# Designing a nanobody against a Nitrospirota surface-adhesin protein E-like domain-containing protein

Target sequence: MHAEWVAVEKNNELAGIMTVYVDPDTIRRKGNLVTMWQLIDFMTMQGGRSPSRFSSTKIQKEFDCAEERLRLLAFTNFWGNMGTGEPSGAYVEGGNWVAVEPDSINQALWEVACNKQ

Starting nanobody, numbered sequentially rather than by an antibody scheme: QVQLVESGGGLVQAGGSLRLSCAASGNISSINVMGWYRQTPGSQRELVATIASNGGYDAGNTNYVDSVKGRFTISGDNAKNTVYLQMSSLKPEDTAVYYCNLLDYRRILLGETRYWGQGTQVTVSS

Folding the sequences together gives this model.
């Protein structure tokens, strides 16, 4: 399936460093829990020396629509922008639940995932 | 929790120099981006300069807004966990509150946005 990355509205605070995207086609719901993929695309390559360098990261998060919280499920760094090129690192990290901060990128992501726009 | 403490602001005449410091403390990922933003009353914060870290700040992984290129230099001191903004050839339009910012990679992954300092005033008189 071809991913369609949509920039979030809160990206103006990240201008000049990175852009955060969501892929609405990746939304999967099970009761109040929703998973969704995001992408971080960096203006400047990160991670120092090759092969550890990367220009983008695909991220899977789980959102709790009842408790207004989220957690990290997995991420993969990519050498190219917009999730292209060779993976330069991949992590599966079942993170702890964290509360959604008001007026944050997380709130924008939670609103997309939980259809609260 | 992360704390950022800026210092080094002040009053300087046009053409002068200042060096801002930002000391970071707390639980910070070895992969992060630190930077400086500035703001005048009634305006949005404007990016000034950033420096990326992957186990250490890298002078080759920096970014500057066009208006300060060639005049400002961002650098890091890994031993002190501190980032500096060396400002030269200062102009009255550089007058602003300068904020240190940390974008911690783990906080990006967990969905937190940024950590901000309290700001330090830079005033450039003509």
């Amino acid at each position: 399936m071809h991913a369609e990355w949509v920039a979030v509205e809160k990206n103006n605070e990240l201008a000049g460093i990175m852009t955060v995207y969501v892929d609405p086609d990746t939304i999967r719901r099970k009761g109040n829990l929703v998973t969704m993929w995001q992408l971080i695309d960096f203006m400047t390559m990160q991670g120092g020396r090759s092969p550890s360098r990367f220009s983008s990261t695909k991220i899977q998060k789980e959102f709790d629509c009842a408790e207004e919280r989220l957690r990290l499920l997995a991420f993969t760094n990519f050498w190219g922008n917009m999730g292209t090129g060779e993976p330069s690192g991949a992590y599966v990290e079942g993170g702890n639940w964290v509360a959604v901060e008001p007026d944050s990128i997380n709130q924008a992501l939670w609103e997309v995932a939980c259809n609260k726009q | 929790q992360v704390q950022l403490v800026e210092s080094g602001g002040g009053l300087v005449q046009a053409g002068g120099s200042l060096r801002l410091s930002c000391a970071a403390s707390g639980n910070i990922s070895s992969i992060n981006v630190m930077g400086w933003y500035r703001q005048t009353p009634g305006s949005q914060r404007e990016l000034v300069a950033t420096i990326a870290s992957n186990g250490g700040y890298d002078a080759g992984n920096t970014n500057y807004v066009d208006s300060v290129k060639g005049r400002f230099t961002i650098s890091g001191d890994n031993a002190k966990n501190t980032v500096y903004l060396q400002m030269s050839s200062l102009k009255p339009e550089d007058t602003a509150v300068y904020y240190c910012n940390l974008l911690d990679y783990r906080r990006i992954l967990l969905g937190e946005t940024r950590y901000w300092g309290q700001g330090t005033q830079v005033t450039v008189s003509s």

All structures and binding effects here are computed estimates, which only experiments could confirm.

## L103I

The CDR3 edit L103I leaves predicted affinity essentially unchanged. Neither version docks convincingly, so no contacts can be compared, and the starting nanobody remains the best design so far.

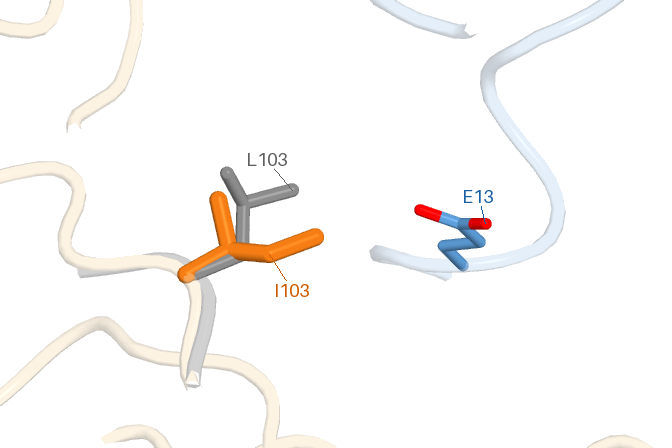
L103I near target E13, with the old binder laid onto the new pose (old side chain gray, new one orange, target residues blue). Only one of the repeated predictions is pictured each time, with dashes for its possible hydrogen bonds; the text follows the consensus of the predictions, so the two can differ.

## T113A

T113A, also in CDR3, performs about like the start in silico. Removing threonine's hydroxyl and methyl leaves the binding mode unresolved, and the edit is dropped.

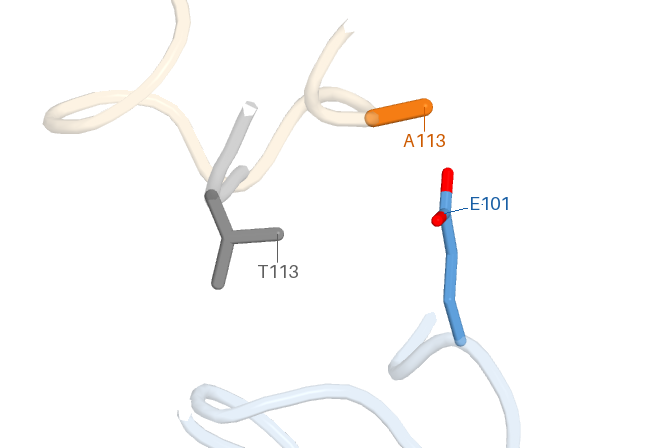
T113A near target E101, with the old binder laid onto the new pose.

## Y105I/G111P/R114Y

Y105I/G111P/R114Y is predicted to impair binding. It relocates an aromatic ring within CDR3, stiffens the backbone and removes a charge. Without a reliable pose, the loss has no structural explanation.

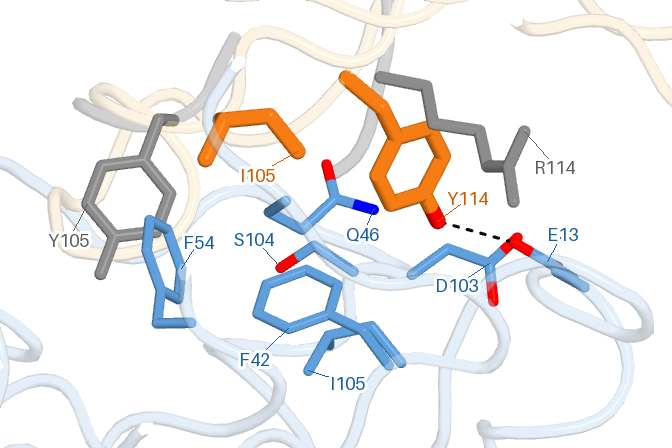
Y105I and R114Y with target E13, F42, Q46, F54 and I105.

## Y105R/L110F/E112P

Predicted affinity decreases with Y105R/L110F/E112P, and the docking is still uncertain. Like the previous variant, this one replaces binder Y105 and adds a proline, but neither change is tested alone. The start stays in place.

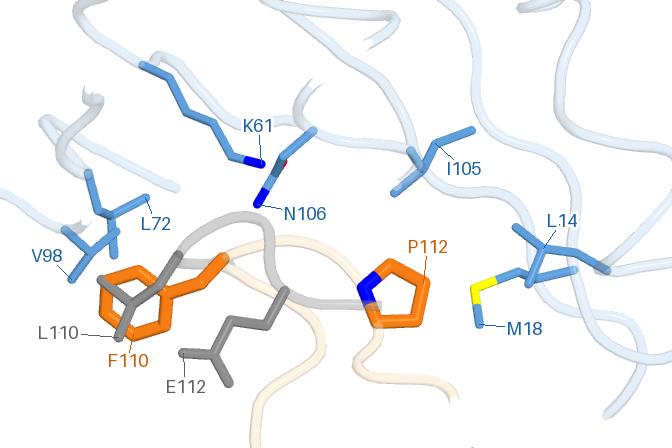
L110F and E112P with target L14, M18, K61, L72, I105 and N106.

## V33T/N54D/L109I

V33T/N54D/L109I is predicted to improve binding greatly, and a well-defined pose appears. In CDR1, T33 hydrogen-bonds to target Q46, using a hydroxyl that valine lacks. In CDR2, D54 rests against target G47. In CDR3, I109 packs on target I59 and F75, while its backbone hydrogen-bonds to target K61.

The pattern pairs polar side chains with a target loop and a hydrophobic one with the strands. The comparison cannot apportion credit, and all three edits carry forward in the new best design so far.

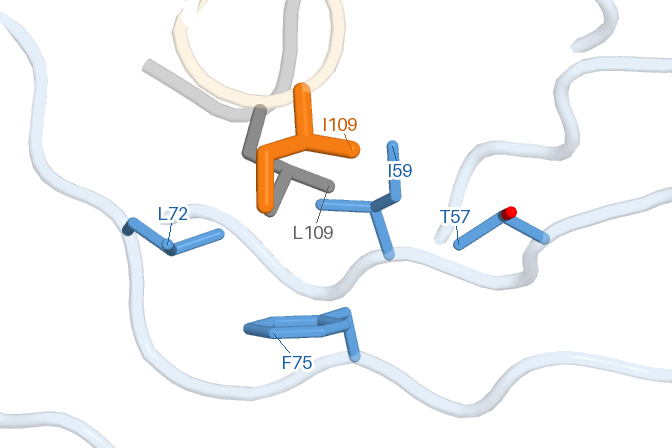
L109I with target T57, I59, L72 and F75.

## D58S/N101I/L103Y

D58S/N101I/L103Y is predicted to destabilize the complex considerably. Binder position 58 loses its salt bridge to target R53, and neighboring G60 and N61 also let go of that arginine. Binder I101 packs on target I17, which asparagine only grazed. Binder Y103 keeps I17 but trades target F42 for L14 and M18.

Fresh contacts, including a salt bridge from binder R114 to target E13, apparently fail to compensate. The larger ring may shift the nanobody, though any edit could be responsible. None is kept.

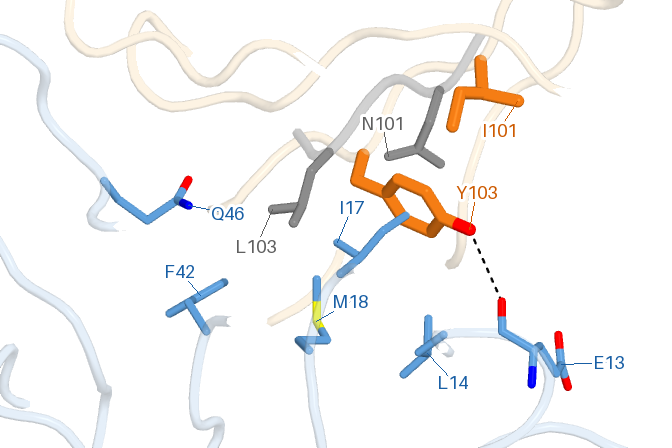
L103Y and N101I with target E13, L14, I17, M18, F42 and Q46.

## D54S/D58S/Y105K

D54S/D58S/Y105K underperforms badly in silico and no longer docks reliably. In the best design so far, binder Y105 packs on target F54, T57 and F75 and hydrogen-bonds to N77. A flexible, charged lysine is a poor substitute for that ring. However, the aspartates that contact target G47 and R53 also go, so the cause is unresolved and the variant is discarded.

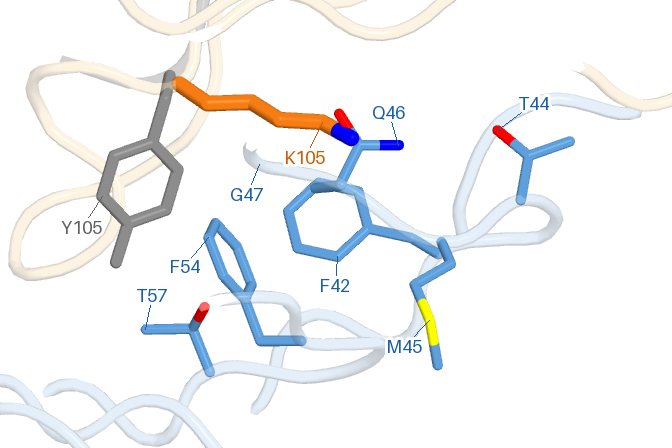
Y105K, laid onto the earlier design's pose, with target F42, Q46, F54 and T57.

## R114T

With R114T alone, predicted affinity increases sharply. The long CDR3 arginine only brushes target E13, whereas threonine packs on target I17. A short, branched side chain plausibly suits this hydrophobic spot better than an underused charge.

Other contacts shift too. Binder L103 leaves target I17, and binder A59 settles against target G48 and R49, forming a backbone hydrogen bond to R53. Binder D58 and G60 lose their links to R53, so the D58 salt bridge looks dispensable. R114T joins the best design so far.

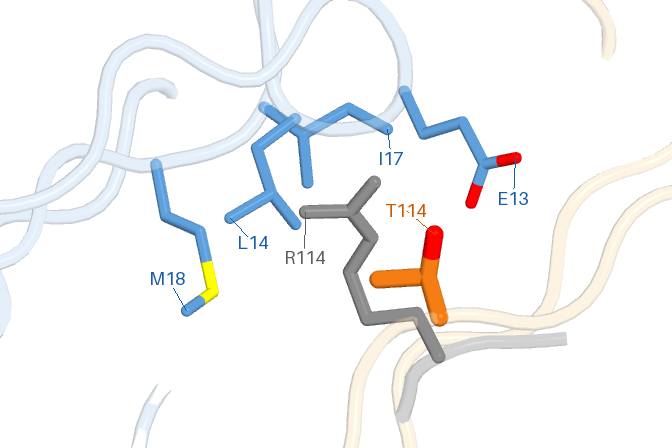
R114T with target E13, L14, I17 and M18.

## I108R

I108R is predicted to weaken binding substantially and is not kept. The binder's isoleucine packs on target M18 and I40. Arginine reaches both, plus F42, but probably pays for placing a charge against hydrophobic side chains. Nearby, binder L103, Y105 and R106 lose contacts with target Q46, T57 and E93, respectively. Touching more residues locally need not mean a better fit.

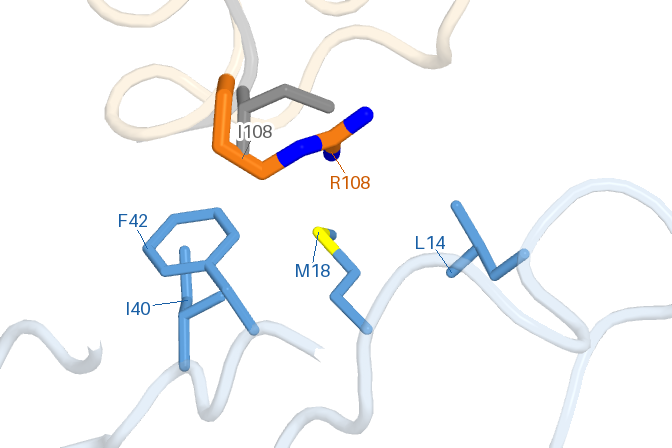
I108R with target L14, M18, I40 and F42.

## L103R/R106K/G111N

Predicted affinity falls steeply for L103R/R106K/G111N. Binder L103 packs on target F42 and Q46, while arginine instead lies against I17 and hydrogen-bonds to T44. Binder K106 retains the charge but loses the salt bridge to target E93.

Where glycine made only glancing contact, binder N111 hydrogen-bonds to target Q38 and K61 and packs on target I105. These gains seem insufficient to offset the losses, although no edit is isolated. All three are dropped.

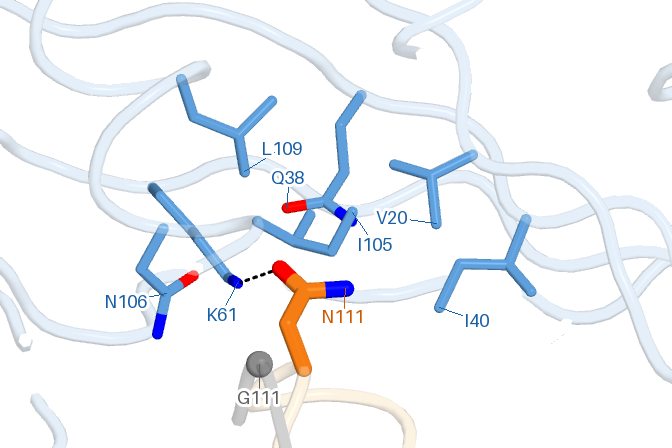
G111N with target Q38, I40, K61, I105 and N106.

## N101G/Y105N/R106Y

N101G/Y105N/R106Y underperforms the best design so far in silico. Binder position 101 gives up only a marginal contact with target I17. Binder Y105 has more to lose, since it packs on target F42, F54, T57 and F75 and hydrogen-bonds to T57 and N77. Asparagine retains only F54 and adds a hydrogen bond to Q46.

Binder Y106 picks up target F75 and replaces the E93 salt bridge with a hydrogen bond. Losing the ring at 105 is a plausible, unproven cause of the decline, and the variant is set aside.

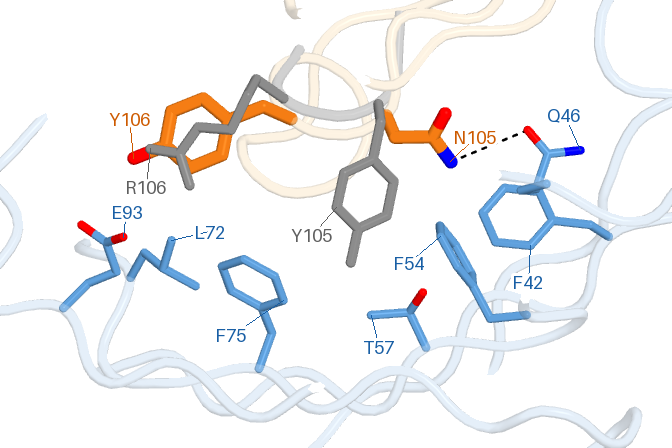
Y105N and R106Y with target F42, Q46, F54, T57, F75 and E93.

## T33R

T33R is predicted to destabilize the complex markedly. The hydrogen bond to target Q46 disappears as arginine reaches for target T44 and the M45 backbone. Binder Y37, A52 and A59 also lose their packing on target I17, Q46 and G48, respectively. Arginine is probably too long to serve as the same anchor, so threonine stays.

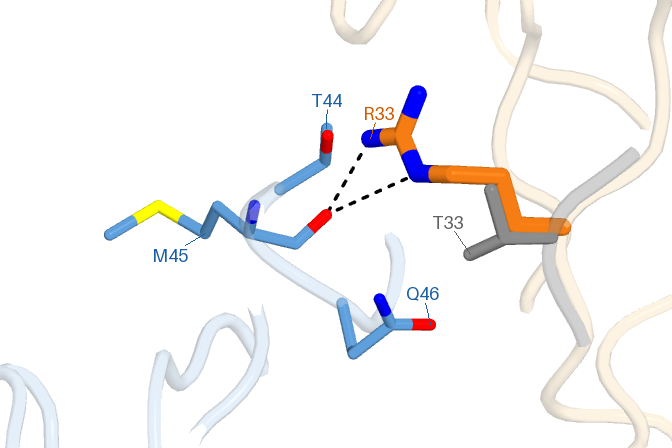
T33R with target T44, M45 and Q46.

## A52S/R106P/I109L

A52S/R106P/I109L has little net effect on predicted affinity and is not adopted. Binder S52 keeps alanine's contact with target Q46 and adds a hydrogen bond to the G47 backbone. Binder P106 forfeits the salt bridge to target E93. Binder L109 loses target L72 but preserves I59, F75 and the backbone bond to K61.

Gains and losses may cancel. In this combination, at least, the E93 salt bridge is expendable and leucine is acceptable at 109.

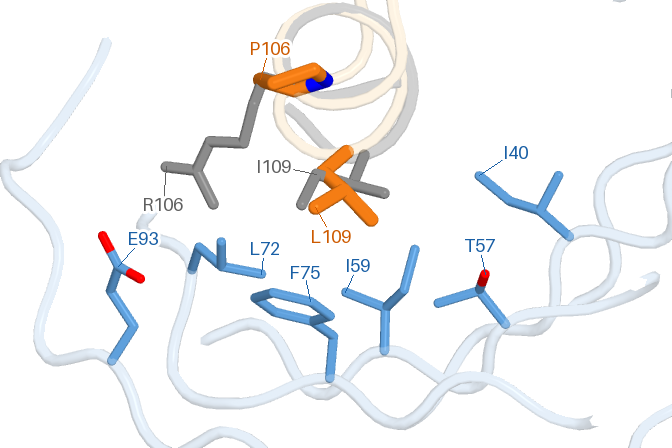
I109L and R106P with target T57, I59, L72, F75 and E93.

## T33V

Restoring the original valine with T33V is predicted to impair binding severely. Valine is close to threonine in size but cannot hydrogen-bond to target Q46, and it makes no lasting target contact. Binder A52 also loses Q46, and binder A59 leaves target G48 and R49.

This isolates one of the edits from V33T/N54D/L109I. Together with T33R, it suggests that the position needs a short side chain with a well-placed hydroxyl. Threonine is retained.

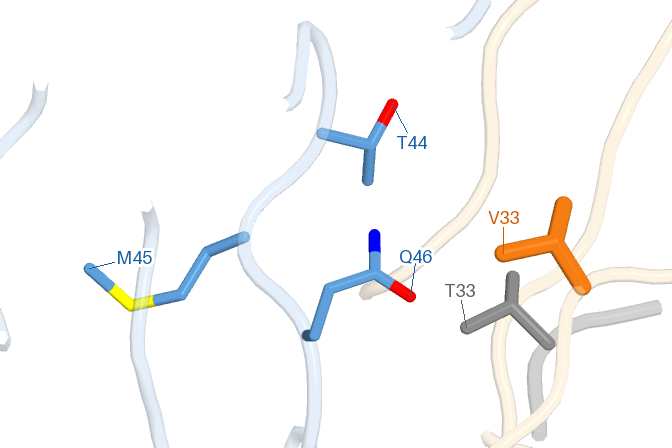
T33V with target T44, M45 and Q46.

## S53A

S53A is roughly neutral in silico and is not carried forward. Both side chains merely skim target G47 and G48. Binder A59 releases the target loop while binder D58 and G60 regain their links to target R53. The two CDR2 arrangements thus look comparable, hinting that the gain from R114T arises mainly near position 114 itself.

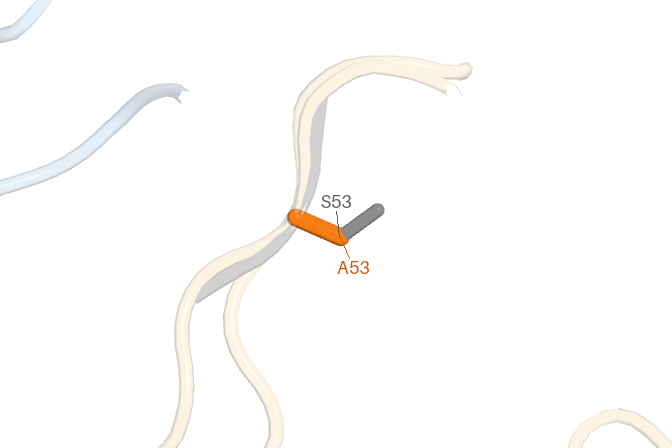
S53A, with no target residue close enough to be drawn.

## The resulting design

The best design overall is V33T/N54D/L109I/R114T, which has a confidently modelled interface and far outperforms the start in silico.

Final sequence: QVQLVESGGGLVQAGGSLRLSCAASGNISSINTMGWYRQTPGSQRELVATIASDGGYDAGNTNYVDSVKGRFTISGDNAKNTVYLQMSSLKPEDTAVYYCNLLDYRRIILGETTYWGQGTQVTVSS

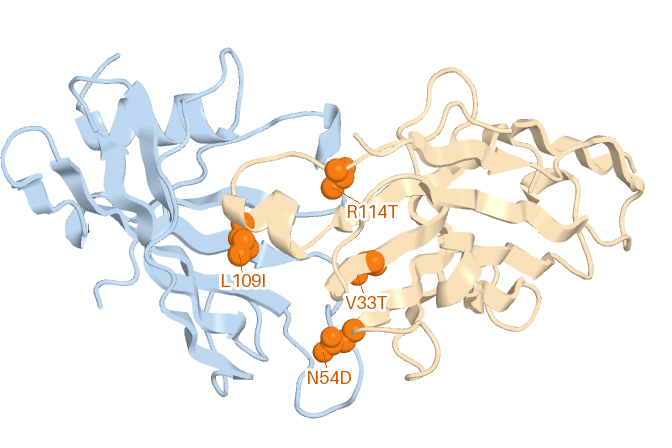
The whole final complex, with the target pale blue, the binder pale orange and side chains that differ from the start as orange spheres.

## What this target wants from a binder

The predictions favor a CDR3 that covers the target's hydrophobic strand surface. Binder I108 sits on target M18 and I40, binder L103 on F42, and binder I109 on I59, L72 and F75. Aliphatic side chains appear to suit these positions. Binder Y105 supplies both an aromatic ring and a hydroxyl, and every variant replacing it fares worse, although always alongside other edits.

Beside that patch, the single edits favor threonine at binder position 33, hydrogen-bonding to target Q46, and at 114, packing on target I17 along with framework Y37 and W116. The salt bridges from binder D58 and R106 and the hydroxyl of S53 look more negotiable.

The predictions argue against arginine at binder positions 33, 108 and 114, against valine at 33, and more tentatively against bulkier residues at 103. Extra contacts seem to count for little when they displace the existing anchors.